Scientist: The target is a nucleotidyltransferase domain-containing protein from Trichlorobacter.

Target sequence: MVTQEIRDIVIRLVDAVSTKGVHVDKALLYGSFATGKQTVDSDLDIAIISSDFGRDRFNEGKMLMQLAWRIDARLHPVPVSADSYKNDTWVPLIHEIREHGVEVA

Starting minibinder: SAEEVYREVLALIERRLEEFGPEAAEEALIPILRRVARRHNIDYEDFNRLMNELSAELERILERRRQ

A model of the two together, with the target as the first chain:
């Protein structure tokens, strides 16, 4: 369902994040691209799961967005700590990622 | 232009700060910048500069409010 083009874009983001020294546990595509409801204006919503996230959410998000912008302007990455992904299943964003996310990396 | 994006994002962030407080403004910065910058086709170098400048400006605004 997810095209090879989209997979390659996400892999490039994960590689860039890893080069910054962040261990990526999972990368999940969610939102309209995961459900097949995407339009030409849709974001590529990507959750980056890492045990290295959770200490400074603003700067973690800033780093992800700066890396993503160099790769594809459709990317909308969100840092998610491994603990939050595992335990915060009641939080609407985490619920969406777990229920409808497509693991790409 | 990068100048137009800076002014638009800052205005939106200040509005969020006024309406919903500092935590909401901080949480909104990256999503708002991304959306406005995409609409203006901002390149990578300008995007990085805008991110750094807007982050610094928001911090300065919040510091003034604490005084």
């Amino acid at each position: 369902m997810v095209t090879q083009e989209i997979r390659d874009i996400v892999i490039r983001l994960v590689d860039a994040v890893s080069t910054k020294g962040v261990h990526v546990d999972k990368a999940l595509l969610y939102g309209s691209f995961a459900t097949g409801k995407q339009t030409v204006d849709s974001d590529l919503d990507i959750a980056i799961i890492s045990s290295d996230f959770g200490r400074d959410r603003f700067n973690e998000g800033k780093m992800l967005m700066q890396l993503a912008w160099r790769i594809d302007a459709r990317l909308h990455p969100v840092p998610v700590s491994a603990d939050s992904y595992k335990n915060d299943t009641w939080v609407p964003l985490i619920h969406e990622i777990r229920e409808h996310g497509v693991e790409v990396a | 232009s990068a100048e137009e994006v800076y002014r638009e994002v800052l205005a939106l962030i200040e509005r969020r700060l006024e309406e919903f407080g500092p935590e909401a403004a901080e949480e909104a910065l990256i999503p708002i910048l991304r959306r406005v910058a995409r609409r203006h086709n901002i390149d990578y170098e300008d995007f990085n500069r805008l991110m750094n400048e807007l982050s610094a400006e928001l911090e300065r605004i919040l510091e003034r409010r604490r005084q």

Colleague: All structures and binding changes here are computed predictions, not laboratory measurements.

Scientist: What does E26W do, in the binder's second helix?

Colleague: Computed binding stays about level. The binder's Glu26 only grazes target Phe58, whereas tryptophan rests against it, but binder Asn52 loses its hydrogen bond to target Gln66. The extra aromatic contact brings no net gain, so we keep the starting design.

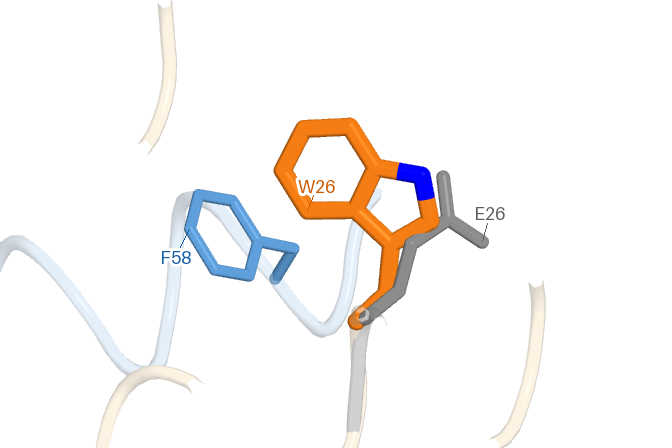
E26W beside target Phe58, with the old side chain in gray, the new one in orange and the target in blue. In every panel, a dashed line is a polar contact in that particular model; some don't hold up in repeat predictions, and the text doesn't count them.

Scientist: What about E26M, R34Y, R38Y and N52Y together?

Colleague: Computed binding goes down sharply, and no reliable complex is predicted. In the starting binder, Arg34 and Arg38 both form salt bridges with target Asp43, and Asn52 hydrogen-bonds to target Lys62 and Gln66. Tyrosine cannot supply the arginines' charge, a plausible cause, though no substitution can be blamed individually.

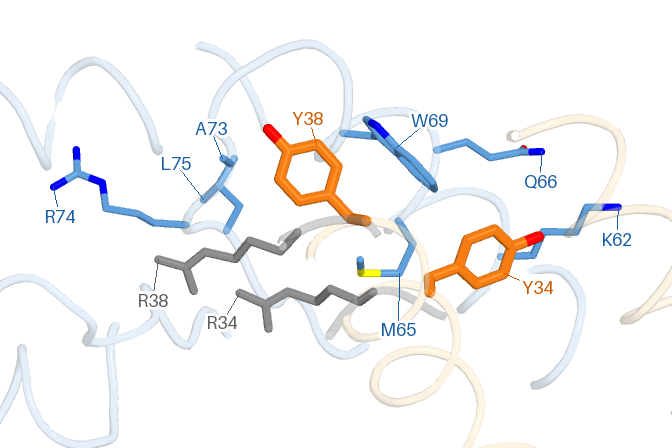
R34Y and R38Y, with target residues including Met65, Trp69, Ala73 and Arg74.

Scientist: And R38E alone, in the second helix?

Colleague: That also sends computed binding far down, leaving the binder's placement uncertain. Its Arg38 pairs with target Asp43 and lies against Ala73 and Arg74. Glutamate would bring a negative charge toward that aspartate, probably turning attraction into repulsion.

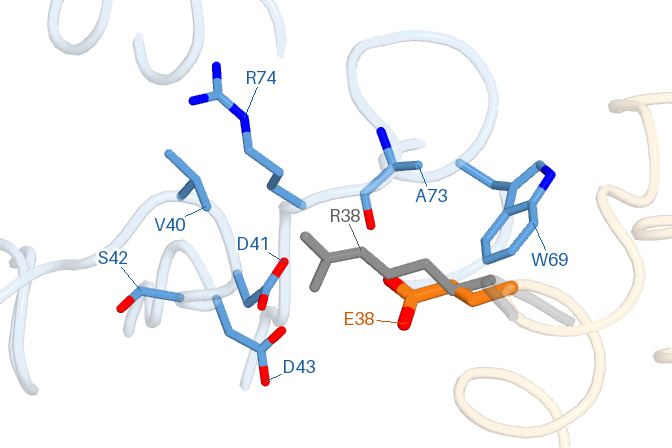
R38E near target Asp41, Asp43, Ala73 and Arg74.

Scientist: How does I30A fare, in the same helix?

Colleague: Computed binding goes down a long way. The binder's Ile30 nestles among target Phe58, Gly61, Lys62 and Met65, while alanine reaches only Met65. Binder Arg34 also loses its hydrogen bonds to the backbone of target Arg74 and Leu75. New contacts, including salt bridges from binder Glu23 and Glu27 to target Arg57, do not compensate. I infer that this patch needs a sizeable nonpolar side chain.

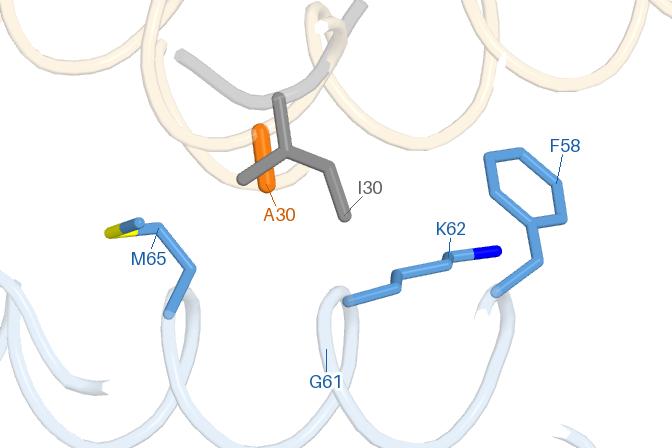
I30A with target Phe58, Gly61, Lys62 and Met65.

Scientist: Suppose the variant combines F20E, P31E, R38K and A56E.

Colleague: Computed binding goes up, and this becomes the best design so far, with all four carried forward. Binder Pro31 has no lasting contact with the target, but Glu31 hydrogen-bonds to target His76. Lys38 keeps the salt bridge to target Asp43 while giving up arginine's contacts with Ala73 and Arg74. Binder positions 20 and 56 stay clear of the target before and after.

Scientist: Can we tell which substitution matters?

Colleague: No. The new hydrogen bond is a candidate, and replacing proline may also steady the helix, but nothing is isolated. The gain comes even though binder Arg34 loses some close contact with target Asp43 and its bonds to the target backbone.

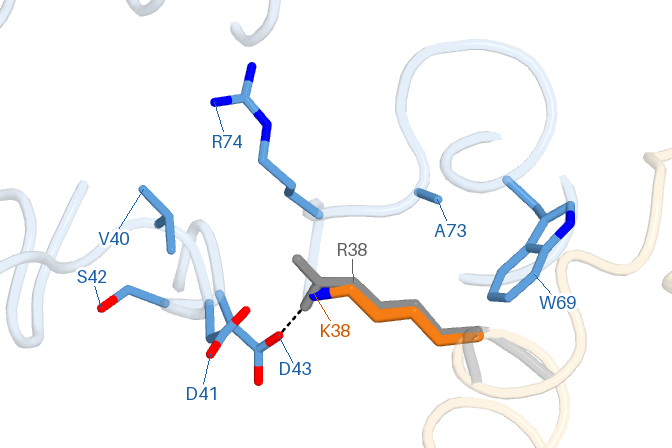
R38K near target Asp41, Asp43, Ala73 and Arg74.

Scientist: What happens with N48D, in the third helix?

Colleague: Up goes computed binding, and we carry the substitution into a new best design so far. The binder's Asn48 touches and hydrogen-bonds to target Gln66. Aspartate stays against that residue, now with a backbone hydrogen bond, and adds a salt bridge to target Arg70. Since the two side chains are nearly the same size, the added charge is the likely reason.

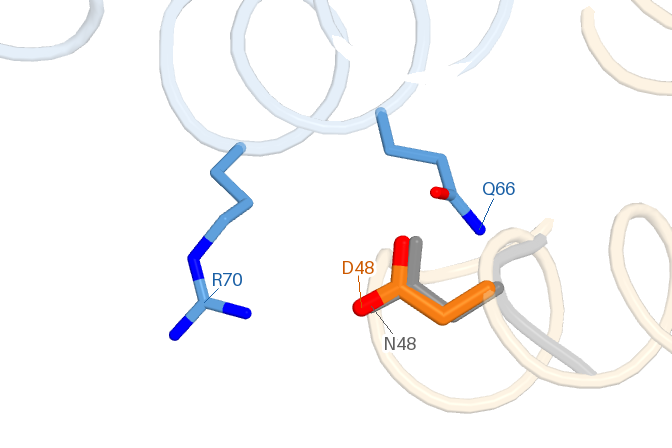
N48D with target Gln66 and Arg70.

Scientist: How about E26T, A37P, Y44K and N52S?

Colleague: There is a large drop in computed binding, with no dependable bound arrangement. Binder Ala37 normally sits against target Trp69, and proline could distort its helix. Lysine in place of binder Tyr44 would put a positive charge beside target Arg70, and serine may be too short for the hydrogen bonds of binder Asn52. Any of these could contribute.

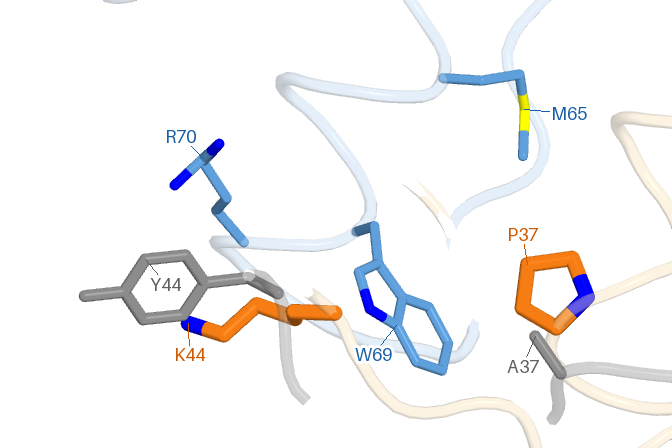
Y44K and A37P with target Met65, Trp69 and Arg70.

Scientist: What does R16Y do, in the first helix?

Colleague: Computed binding is essentially unchanged. Neither arginine nor tyrosine at this binder position makes sustained contact with the target, which probably explains the indifference. Arg16 stays.

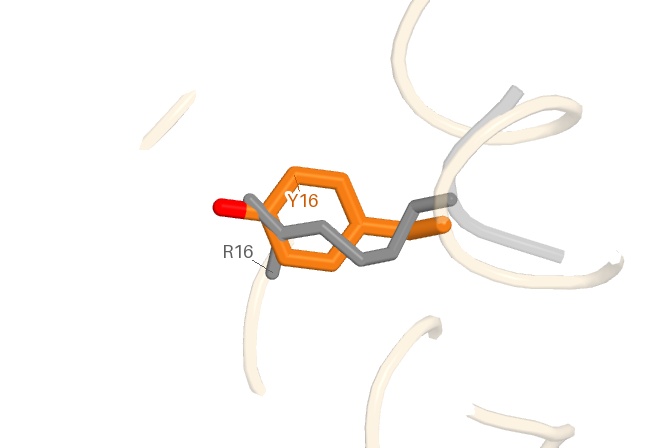
R16Y, with no target residue near enough to be drawn.

Scientist: And R34E with I42L, F47M and N52M?

Colleague: Computed binding goes steeply down, and the complex cannot be modelled with confidence. Binder Arg34 pairs with target Asp43 and leans on Met65 and His76, so reversing its charge is a suspect. But the variant also removes the ring of binder Phe47 from target Met65, Gln66 and Trp69, along with the polar group of binder Asn52. Binder Ile42, in a loop, bonds to target Trp69 through its backbone, which leucine could in principle still do.

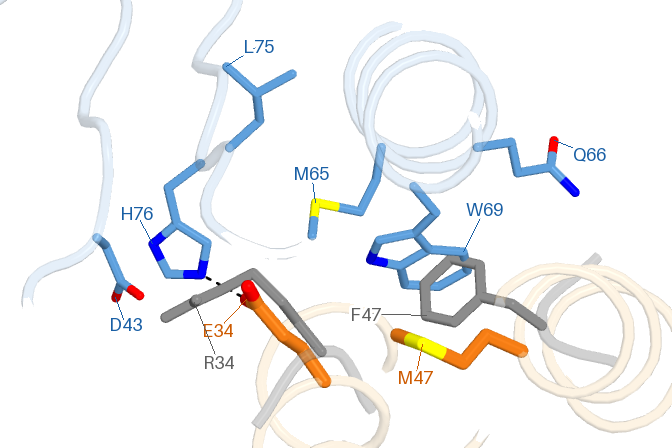
R34E and F47M with target Asp43, Met65, Gln66, Trp69, Leu75 and His76.

Scientist: What if R34E and F47M come with E31M and D48R instead?

Colleague: Again computed binding goes far down, without a trustworthy placement. Methionine cannot reproduce the hydrogen bond from binder Glu31 to target His76. The binder would also present glutamate to target Asp43 and arginine to target Arg70, replacing salt bridges with like-charge pairs. That looks unfavorable, though the individual effects remain entangled.

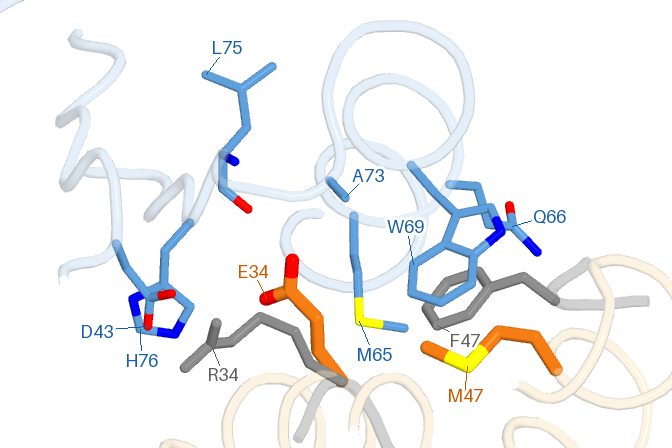
R34E and F47M with target residues including Asp43, Met65, Trp69 and Ala73.

Scientist: How does A37I turn out, in the second helix?

Colleague: It takes computed binding down by a wide margin. Both alanine and isoleucine touch target Trp69. Binder Lys38 now reaches that tryptophan too, and binder Arg34 regains its bonds to the backbone of target Arg74 and Leu75, so the contacts don't explain the loss. My guess is that a branched side chain crowds a spot suited to alanine.

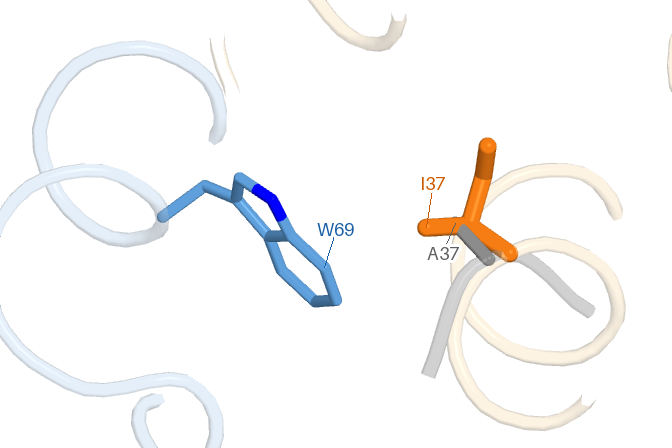
A37I beside target Trp69.

Scientist: And A24G, earlier in that helix?

Colleague: Computed binding holds about steady. This binder position has no persistent target contact with either residue. Glycine tends to loosen helices, but no cost shows here. We keep Ala24.

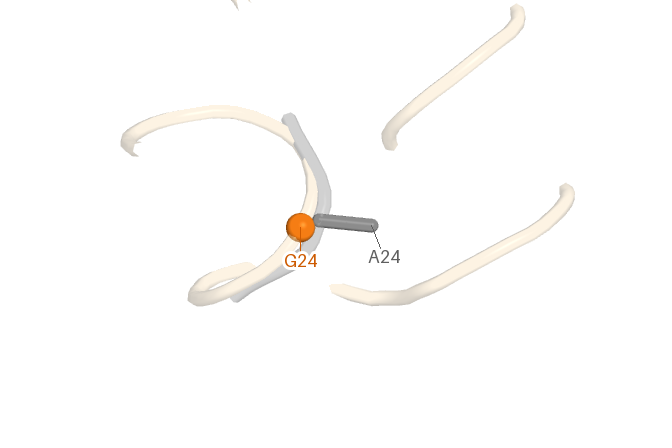
A24G, with no target residue close enough to appear.

Scientist: What about S55A, in the third helix?

Colleague: There is no real change in computed binding. Binder Ser55 lies against target Phe58 and so does alanine, suggesting that the hydroxyl adds little. The best design so far keeps its serine.

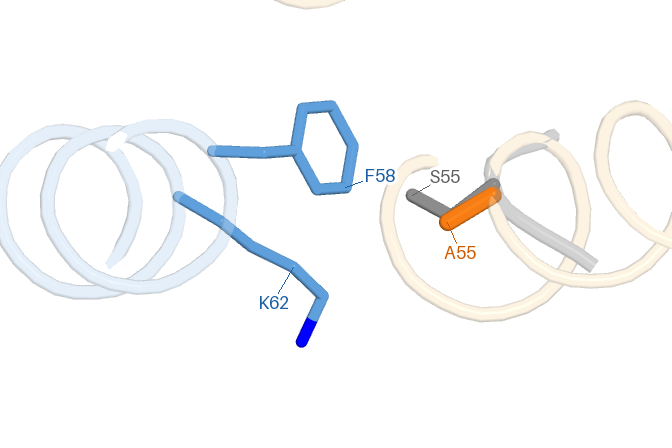
S55A with target Phe58 and Lys62.

Scientist: Take E26Q, I30M, E31Q and N52R together.

Colleague: Computed binding goes down heavily. Binder Met30 keeps contact with target Lys62 and Met65 but misses Phe58 and Gly61, which isoleucine covers. Binder Arg52 makes no stable contact, forfeiting asparagine's hydrogen bonds. Binder Gln26 settles against target Phe58, while Gln31 still touches target His76 but hydrogen-bonds to Asp43 instead.

Scientist: Does the rest of the interface shift?

Colleague: Yes. Binder Arg35 takes over from Lys38 in pairing with target Asp43, and binder Arg34 gains contacts with target Trp69 and Ala73. Binder Phe47 and Asp48 both lose interactions with target Gln66. The fit seems broadly rearranged, and I can't attribute that to one substitution.

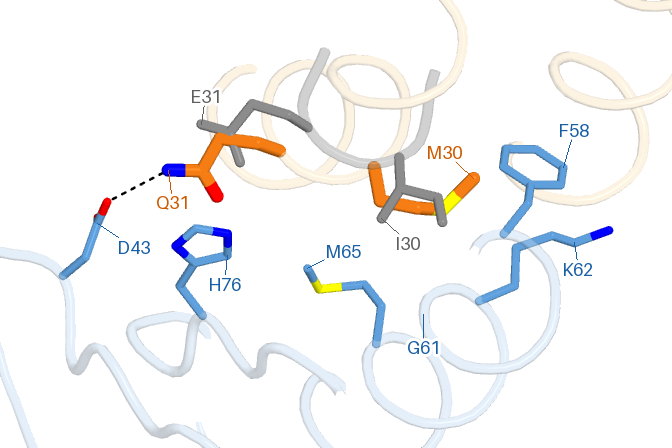
I30M and E31Q with target Asp43, Phe58, Gly61, Lys62, Met65 and His76.

Scientist: What does F47Y do by itself, in the third helix?

Colleague: Computed binding goes down. Tyrosine touches target Met65, Gln66 and Trp69 just as phenylalanine does, but nearby binder Met51 loses contact with target Met65. The hydroxyl gains no hydrogen bond to the target and may disturb this largely nonpolar cluster.

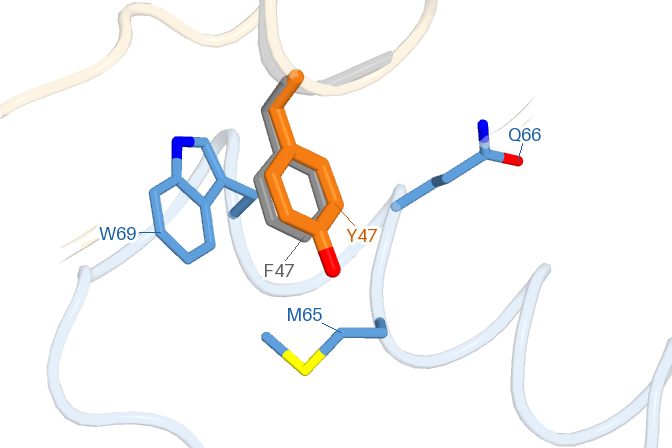
F47Y with target Met65, Gln66 and Trp69.

Scientist: And I30Q?

Colleague: With that one, computed binding goes down too. Glutamine covers the same target residues as isoleucine and adds hydrogen bonds to the backbone of Phe58 and Lys62, while binder Arg34 gains contact with target Trp69. Burying an amide means stripping away its water, which may cost more than those bonds return. Together with the alanine variant, this suggests that both size and nonpolar character matter here.

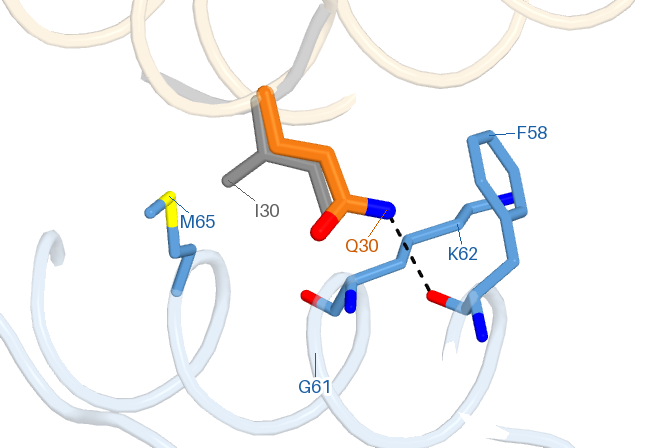
I30Q with target Phe58, Gly61, Lys62 and Met65.

Scientist: How do L29Q, R34T, Y44F and F47Y do as a set?

Colleague: The result is a large fall in computed binding, with no convincing complex. The variant makes binder Leu29 polar where it meets target Phe58, removes the charge that binder Arg34 offers target Asp43, and takes the hydroxyl off binder Tyr44 beside target Arg70. F47Y is unfavorable alone, but the bigger loss suggests that the others contribute.

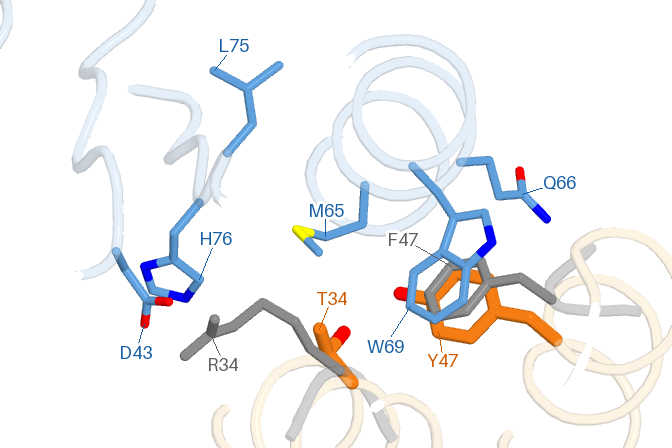
R34T and F47Y with target Asp43, Met65, Gln66, Trp69, Leu75 and His76.

Scientist: What about E26W, K38W, D48Q and S55V?

Colleague: Computed binding goes down greatly. Binder Trp38 rests against target Ala73 and Arg74 but lacks lysine's salt bridge to Asp43, and binder Glu31 ends up near that like-charged aspartate. Binder Gln48 still touches target Gln66 but loses the backbone hydrogen bond and the salt bridge to Arg70, and binder Asn52 loses its bond to Gln66. Binder Trp26 and Val55 both contact target Phe58, and binder Arg34 reaches target Trp69. The added bulk apparently cannot replace the lost polar interactions, though no single cause is isolated.

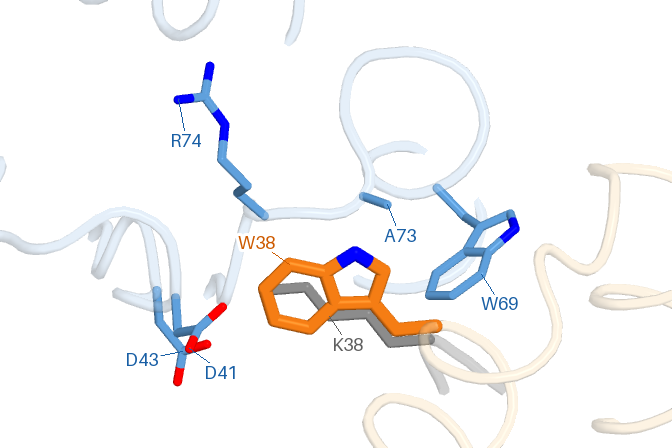
K38W with target Asp41, Asp43, Trp69, Ala73 and Arg74.

Scientist: Which design is best overall?

Colleague: The one carrying F20E, P31E, R38K, N48D and A56E. Its computed binding is up from the start, and its interface is confidently predicted.

Final sequence: SAEEVYREVLALIERRLEEEGPEAAEEALIEILRRVAKRHNIDYEDFDRLMNELSEELERILERRRQ

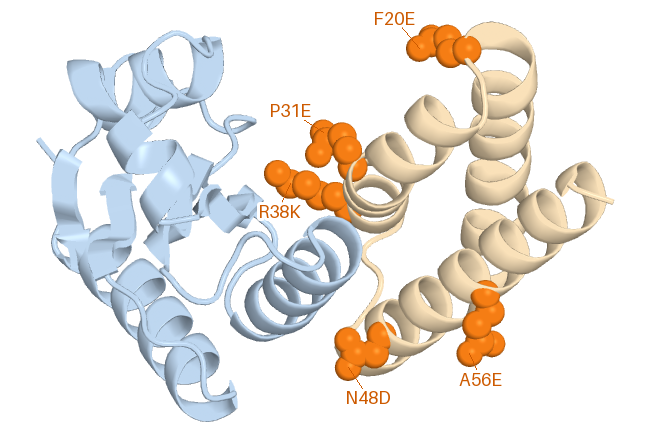
The whole final complex, with the target in pale blue, the binder in pale orange and the side chains that differ from the start as orange spheres.

Scientist: So what does this target want from a binder?

Colleague: The predictions favor close nonpolar contact along the target helix running through Phe58, Met65 and Trp69. On the binder, that means isoleucine at 30, phenylalanine at 47 and a small alanine at 37, supported by Leu29 and Met51. Position 55 accepts serine or alanine, and the backbone at 42 hydrogen-bonds to target Trp69.

Around that core, they favor positive side chains at binder positions 34 and 38 facing target Asp43, and aspartate at 48 facing target Arg70, which binder Tyr44 also touches. Binder Glu31 bonds to target His76, and binder Asn52 to target Lys62 and Gln66. The evidence for 31, 34, 44 and 52 comes only from contacts and combined substitutions.

Scientist: And what should a binder avoid?

Colleague: The predictions disfavor a negative charge at binder position 38, a small or polar residue at 30, isoleucine's bulk at 37 and a hydroxyl on the ring at 47. Extra contacts alone are a poor guide, since several variants gain them while computed binding stays level or goes down.